Biochemist: How does a small protein cover a long helical surface where oily side chains are interspersed with asparagines and charges? That is the problem posed by MobC, a plasmid mobilization relaxosome protein from Cardiobacterium.

The target: MENLSKPYALRLPIEVAERYENLATAAGTKISTVMRNVLTDGKDVVITQPDPKRQEDRARVMRILGNAGNNLNQIARHLNILSKQGDLRYSEVVHYLYLLENIEAQFNVTLQIYNHADPG

The starting binder, 94 residues in three helices: EDEEEIIELVDFVLGGDDSDEDPSERFINLLEILIAVIERLIKVLKKKAEDEENSEESEEKREAADQLIAKFERLIKRFEEIRKKLEEELEEEE

Modelled complex:
């Protein structure tokens, strides 16, 4: 820490600013010192260059969850209508069971992505 | 009265694919909604089985409803296990 550049100024969301102010108070130091330590000891490109494999996995997870959610929404809308004027047929219930079992399979695949994405 | 608690929360969780939402948070929210939907299906099936008690084919229809209810109850347990595994994975990243 022998050479420091010119000072830089930045604005933070209020929640983030409060968090760093609390950290500085707990450490008995200035907020600028806390922020400098985080930036100095943080990983380069921590925010700006996500791992392409993780980004692909995140996209796959979001597609699976979106498809599952669309199917779930169809079931929920039918149940909402049923509460007012309809009767649920057993054939429709069996269809919803198969749909939900397919969602379970998709969720198990999603869990496997979490396991493989964590090289720990 | 409780039957009028409609599953409006589905639209909230299913916002577009370009959400900045953390995938793990969406996954947990979907699991919670899924379980609620299945519980509603079970309630509807129980009511349907009760209403059919007064028909000549009531025993066959009751058995079909009971079998479906059992399948949905097992499915709830499997989704609860998925949620537990997800929560354990998220805690291990500490």
């Amino acid at each position: 820490m022998e050479n420091l550049s010119k000072p830089y100024a930045l604005r933070l969301p209020i929640e983030v600013a409060e968090r760093y102010e609390n950290l500085a108070t707990a450490a008995g130091t200035k907020i600028s010192t806390v922020m400098r330590n985080v930036l100095t000891d943080g990983k380069d490109v921590v925010i700006t260059q996500p791992d392409p494999k993780r980004q692909e996995d995140r996209a796959r997870v979001m597609r699976i969850l979106g498809n599952a959610g669309n199917n779930l929404n169809q079931i929920a809308r039918h149940l909402n209508i049923l509460s007012k004027q309809g009767d649920l047929r057993y054939s429709e219930v069996v269809h919803y069971l198969y749909l939900l079992e397919n969602i379970e399979a998709q969720f198990n695949v999603t869990l496997q992505i979490y396991n493989h994405a964590d090289p720990g | 009265e409780d039957e009028e608690e409609i599953i409006e929360l589905v639209d909230f969780v299913l916002g577009g694919d370009d959400s900045d939402e953390d995938p793990s948070e969406r996954f947990i929210n979907l699991l919670e909604i899924l379980i609620a939907v299945i519980e509603r299906l079970i309630k509807v099936l129980k009511k349907k089985a009760e209403d059919e008690e007064n028909s000549e084919e009531s025993e066959e229809k009751r058995e079909a409803a009971d079998q479906l209810i059992a399948k949905f109850e097992r499915l709830i347990k499997r989704f609860e296990e998925i949620r537990k595994k997800l929560e354990e994975e998220l805690e291990e990243e500490e």

Structural biologist: Every structure and outcome here is computed, and none is measured. Edited residues belong to the binder, and the partners they touch belong to MobC. Each design is compared with the reference, the best so far.

Biochemist: Take tryptophan in place of Leu30, phenylalanine in place of both Arg40 and Leu86, and lysine in place of Leu68. Does that at least match the start?

Structural biologist: Leu30 touches Leu65 and Phe107, Arg40 touches Leu79, Leu68 meets Tyr90 and Val93, and Leu86 meets Leu111 and Tyr114. The prediction falls far short, with no reliable placement of the binder. Added bulk or a buried charge could be responsible.

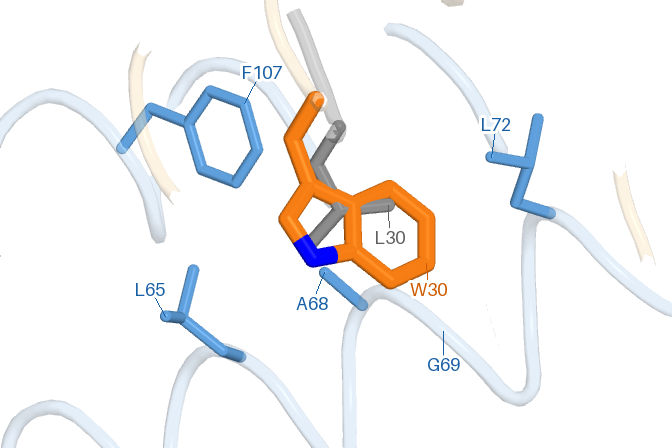
Tryptophan (orange) in place of Leu30 (gray), with target residues including Leu65 and Phe107 in blue. Here and below, any dashes link polar atoms that lie close in one sampled model; the description keeps to bonds found in a majority of the models.

Biochemist: What comes of serine in place of Pro23 and tyrosine in place of Phe72?

Structural biologist: Pro23 rests on Met62, and Phe72 on Val93, Leu97 and Leu100. No meaningful shift is predicted. Serine hydrogen-bonds to Tyr114, while tyrosine keeps the ring's packing and adds hydrogen bonds to the target backbone. Packing lost elsewhere may offset these.

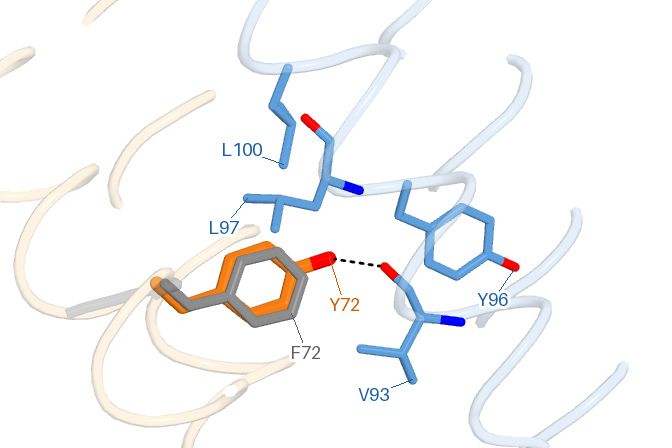
Tyrosine in place of Phe72, with target Val93, Leu97 and Leu100.

Biochemist: How is binding affected by leucine in place of Glu3, histidine in place of Phe27, valine in place of Leu34 and glutamine in place of Ile82?

Structural biologist: Glu3 has no steady partner. The others all touch Phe107, with Phe27 also reaching Thr110, Leu34 reaching Leu72 and Leu100, and Ile82 reaching Leu111. Predicted binding strength increases, making this the reference.

Leu3 covers Leu79 and Asn80, and the smaller Val34 retains Leu72 and Phe107. His27 hydrogen-bonds to Thr110 and Gln82 to Asn108, both while packing against Leu111. Satisfying polar groups beside an oily patch plausibly helps, though no edit can be credited alone.

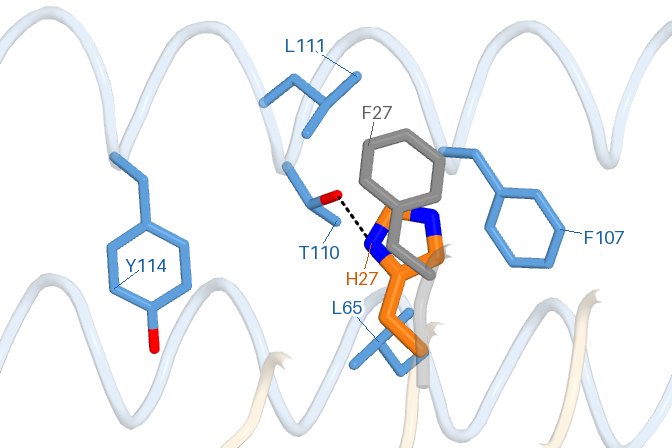
Histidine in place of Phe27, with target Leu65, Phe107, Thr110 and Leu111.

Biochemist: Is there an affinity gain from proline in place of Leu14 and isoleucine in place of Leu41?

Structural biologist: Leu14 lies over Gly69 and Asn70, and Leu41 against Leu79 and Tyr96. Predicted affinity is essentially unchanged. Isoleucine keeps both partners while proline loses its own, so the Leu14 contact may be dispensable.

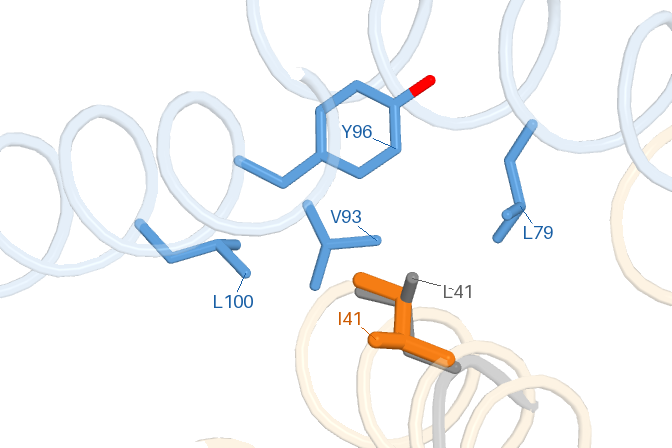
Isoleucine in place of Leu41, with target Leu79 and Tyr96.

Biochemist: Should I prioritize methionine in place of Asp11, glutamate in place of Asp22, valine in place of Leu30 and proline in place of Lys71?

Structural biologist: Asp11 hydrogen-bonds to Asn73 and forms a salt bridge with Arg77. Asp22 has no steady contact, Leu30 spans Leu65 and Phe107, and Lys71 touches Leu97. Deprioritize it, since predicted binding falls. Methionine loses both polar links, valine misses Leu65, and glutamate only grazes Met62. Proline still touches Leu97 but may strain the third helix.

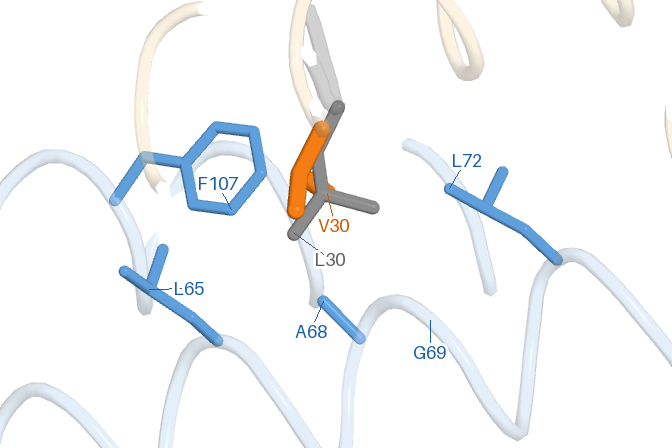
Valine in place of Leu30, with target Leu65 and Phe107.

Biochemist: Briefly, what about tryptophan in place of Asp18, phenylalanine in place of Leu31, valine in place of Leu86 and serine in place of Glu91?

Structural biologist: Asp18 has a backbone hydrogen bond with Arg58, Leu31 touches Phe107, Leu86 touches Leu111, and Glu91 is unengaged. The set impairs predicted binding. Tryptophan trades Arg58 for Met62, phenylalanine keeps Phe107, valine adds Tyr114, and serine stays free. Losing an acid near an arginine may hurt, but the contacts identify no clear cause.

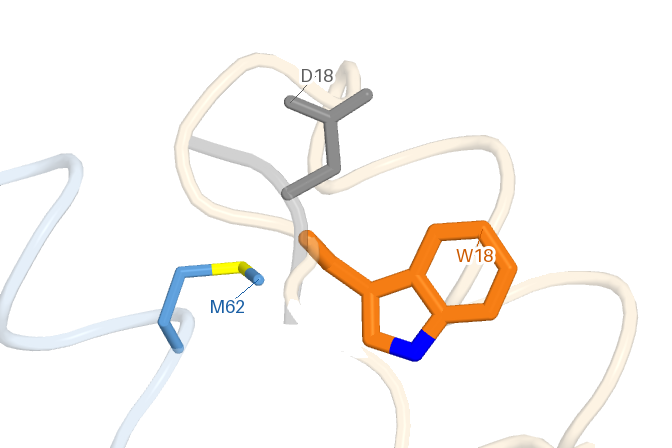
Tryptophan in place of Asp18, with target Met62.

Biochemist: Would I hold my ground with threonine in place of both Asp11 and Leu31, tryptophan in place of Arg26 and glutamate in place of Gln82?

Structural biologist: Asp11 holds Asn73 and Arg77, Leu31 meets Phe107, Arg26 lies along Met62 and Leu65, and Gln82 bonds to Asn108. No, the prediction falls short. Tryptophan keeps its partners, but the other three barely reach theirs. Threonine lacks aspartate's charge and leucine's reach, and glutamate cannot donate a hydrogen bond as glutamine can; each may contribute.

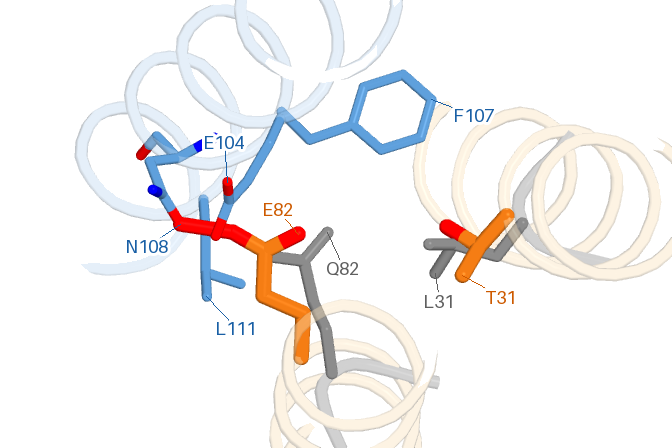
Glutamate in place of Gln82 and threonine in place of Leu31, with target Glu104, Phe107 and Asn108.

Biochemist: What is the outcome with asparagine in place of Glu4 and valine in place of Glu52?

Structural biologist: Glu4 pairs with Lys84, and Glu52 hydrogen-bonds to Tyr90. The prediction shows no real shift. Asparagine bonds to Asn80 instead, and valine only brushes Tyr90, suggesting that neither original link is essential.

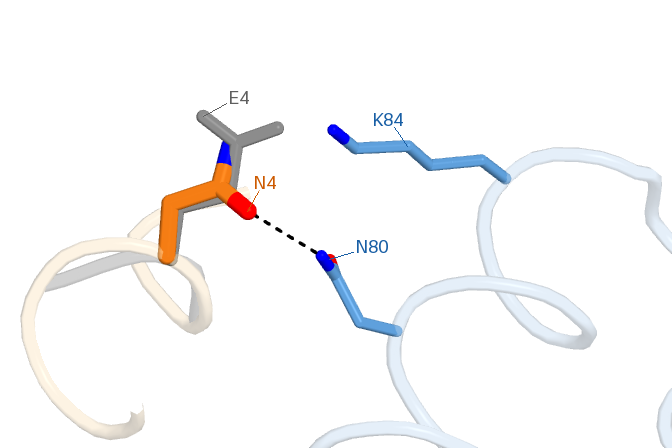
Asparagine in place of Glu4, with target Asn80 and Lys84.

Biochemist: What is the impact of isoleucine in place of His27, phenylalanine in place of Val34, glutamate in place of Leu45 and tyrosine in place of Glu91?

Structural biologist: His27 bonds to Thr110, Val34 meets Leu72 and Phe107, Leu45 meets Tyr90 and Val93, and Glu91 is free. Predicted binding strength drops sharply, leaving no trustworthy model of the complex. Crowding at 34, a charge against a nonpolar patch at 45 and the loss of histidine are all plausible causes.

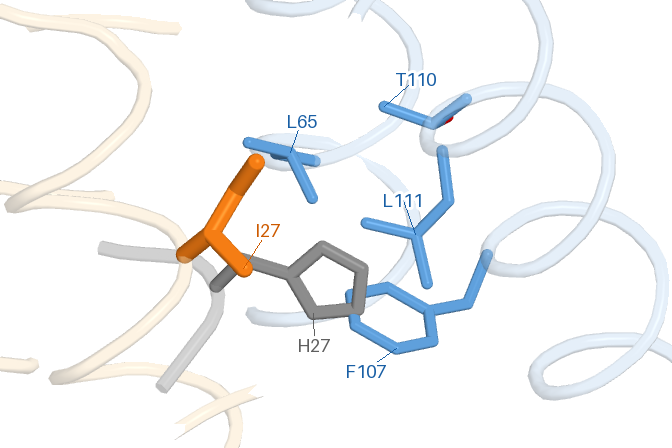
Isoleucine in place of His27, with target Leu65, Phe107, Thr110 and Leu111.

Biochemist: Does affinity gain from lysine in place of Asp20 and proline in place of Ser24?

Structural biologist: Asp20 skims Arg58, and Ser24 skims Tyr114. No, modelled affinity stays about level. Proline settles against Tyr114, while lysine remains marginal to Arg58, which probably explains why the charge reversal is tolerated.

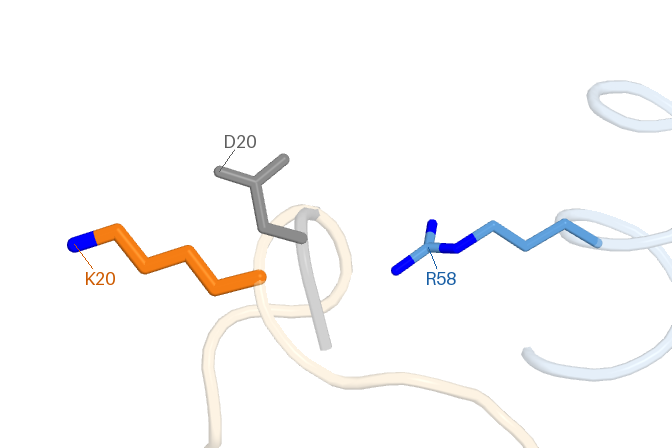
Lysine in place of Asp20, with target Arg58.

Biochemist: Would you prioritize tyrosine in place of Glu1 and tryptophan in place of Glu52?

Structural biologist: Glu1 has no steady partner, and Glu52 bonds to Tyr90. I see no particular reason to, as predicted binding holds. Neither ring finds a lasting contact. The target's Tyr90 exchanges some binder neighbours for others, so that end seems adaptable.

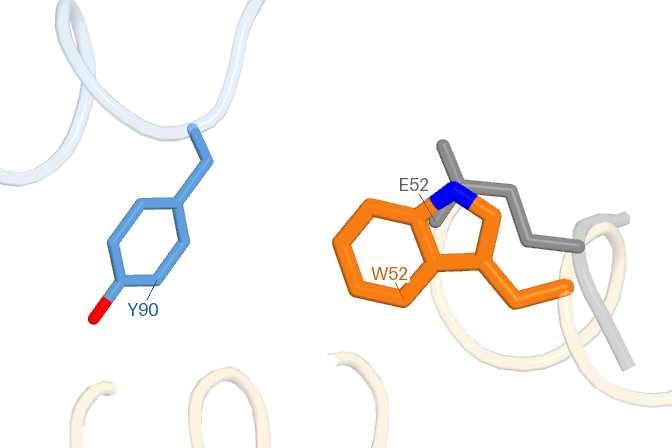
Tryptophan in place of Glu52, with target Tyr90.

Biochemist: What about isoleucine in place of both Leu14 and Glu94?

Structural biologist: Leu14 covers Gly69 and Asn70, while Glu94 is a free terminus. No effect is predicted. Ile14 covers the same spot, as an isomer might, and Ile94 stays unengaged.

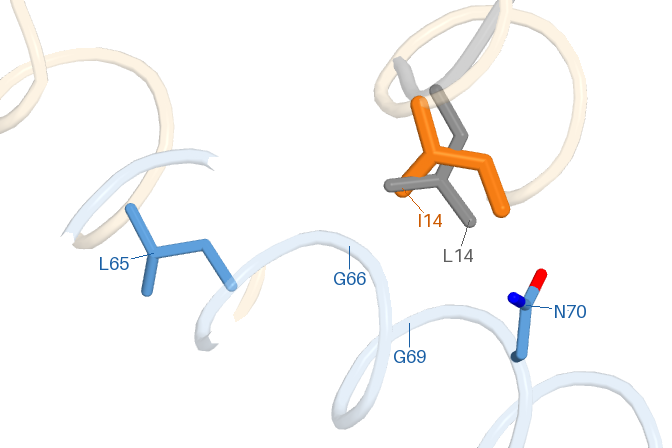
Isoleucine in place of Leu14, with target Gly69 and Asn70.

Biochemist: Do alanine in place of Ser19 and leucine in place of Asp22 measure up to the reference?

Structural biologist: Ser19 makes a backbone hydrogen bond with Arg58, and Asp22 has no regular partner. Yes, the prediction matches it. Alanine keeps the bond, which evidently needs no serine hydroxyl, and leucine finds no partner.

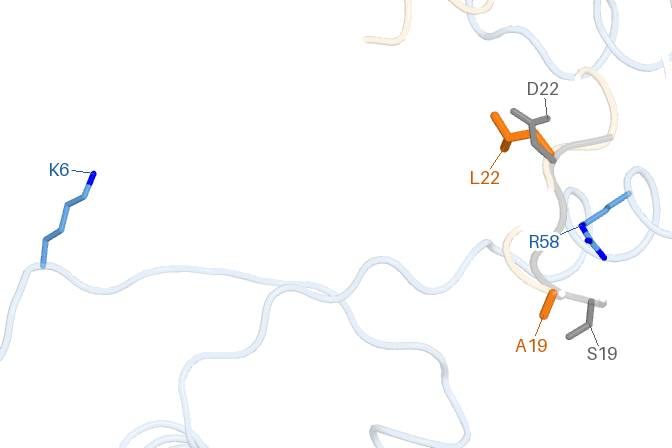
Alanine in place of Ser19 and leucine in place of Asp22, with target Lys6 and Arg58.

Biochemist: What results from aspartate in place of Glu4 and asparagine in place of Glu94?

Structural biologist: Glu4 pairs with Lys84, and Glu94 with nothing. Predicted binding barely moves. The shorter acid keeps Lys84 and adds a hydrogen bond to Asn80, perhaps too exposed to water to matter. Asn94 remains free.

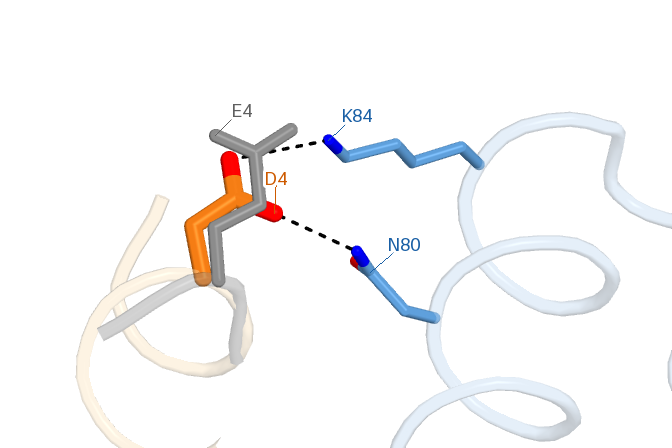
Aspartate in place of Glu4, with target Asn80 and Lys84.

Biochemist: How does binding respond to glutamate in place of Asp22 and aspartate in place of Glu91?

Structural biologist: Neither original steadily touches the target. Computed binding strength is unaffected, and the replacements stay unengaged. Glu22 therefore probably did not cause the earlier decline in which it took part.

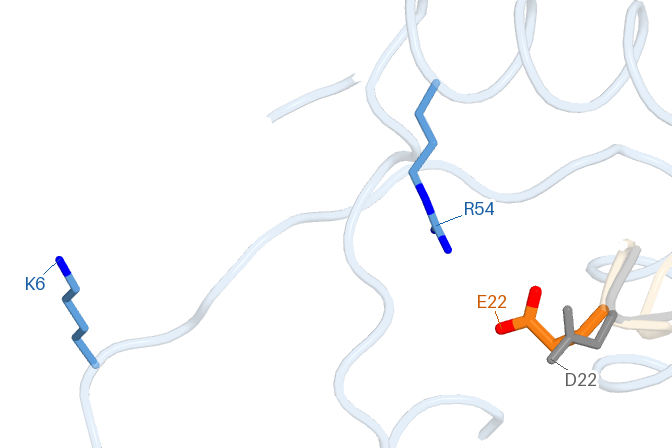
Glutamate in place of Asp22, with target Lys6 and Arg54.

Biochemist: Does affinity rise with leucine in place of Arg40 and phenylalanine in place of Leu86?

Structural biologist: Arg40 just brushes Leu79, and Leu86 rests on Leu111. No, predicted affinity declines. Leu40 has no steady contact, while Phe86 keeps Leu111 and adds Tyr114, so the contacts do not explain it. Every design replacing Leu86 has lost ground, though always with other edits.

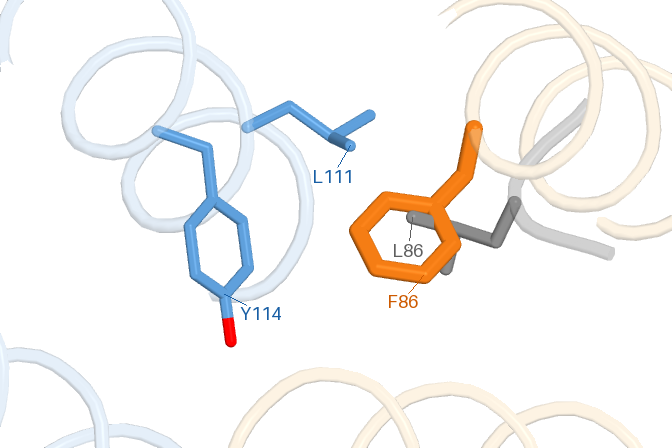
Phenylalanine in place of Leu86, with target Leu111 and Tyr114.

Biochemist: Should I give priority to methionine in place of Glu1 and isoleucine in place of Val10?

Structural biologist: Glu1 is free, and Val10 touches Gly69, Leu72 and Asn73. Yes, predicted binding rises, and this becomes the reference. Ile10 lies against Leu72 and Asn73, and the binder's Leu3 now reaches Ala76. Since Met1 has no steady contact, a snugger fit from isoleucine's extra carbon is the likelier explanation, though the edits are not separated.

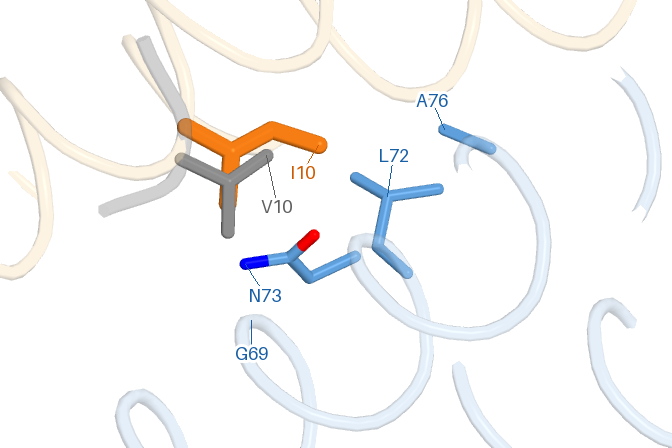
Isoleucine in place of Val10, with target Gly69, Leu72, Asn73 and Ala76.

Biochemist: Which design is best overall?

Structural biologist: That one. It carries Met1, Leu3, Ile10, His27, Val34 and Gln82, has a confidently modelled interface, and is predicted to bind better than the start.

Its sequence: MDLEEIIELIDFVLGGDDSDEDPSERHINLLEIVIAVIERLIKVLKKKAEDEENSEESEEKREAADQLIAKFERLIKRFEEQRKKLEEELEEEE

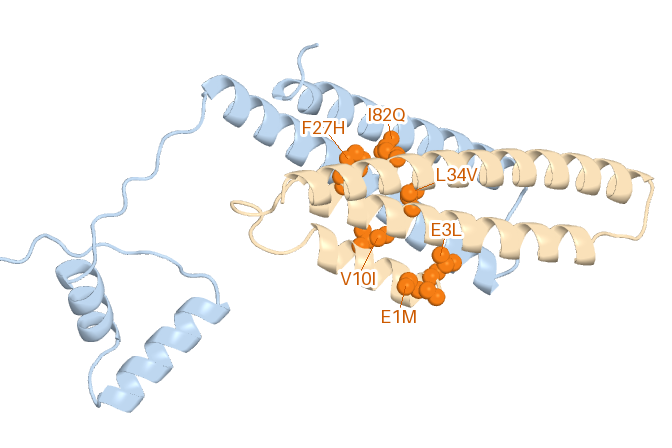
The final complex, with the target pale blue, the binder pale orange and side chains differing from the start as orange spheres.

Biochemist: So what does this target want?

Structural biologist: The predictions favor a nonpolar strip with polar partners alongside. The binder's Leu3 covers the target's Ala76 and Leu79, Ile10 and Val34 meet Leu72, and Leu30 and Leu31 meet Phe107. Further along, the binder's Leu41, Leu45, Leu68 and Phe72 cover the target's surface from Leu79 to Leu100, while Leu86 sits on Leu111.

For the target's polar groups, they favor an acid at binder position 11 facing Asn73 and Arg77, histidine at 27 beside Thr110, and a neutral amide at 82 beside Asn108. The binder's termini and loop positions 19, 20, 22 and 52 look permissive.

They disfavor charges at binder positions 45 and 68, large rings at 30 and 34, proline within the third helix, and replacing Asp11, Leu30, Leu31 or Leu86. Those warnings come from combined edits, so each is an inference.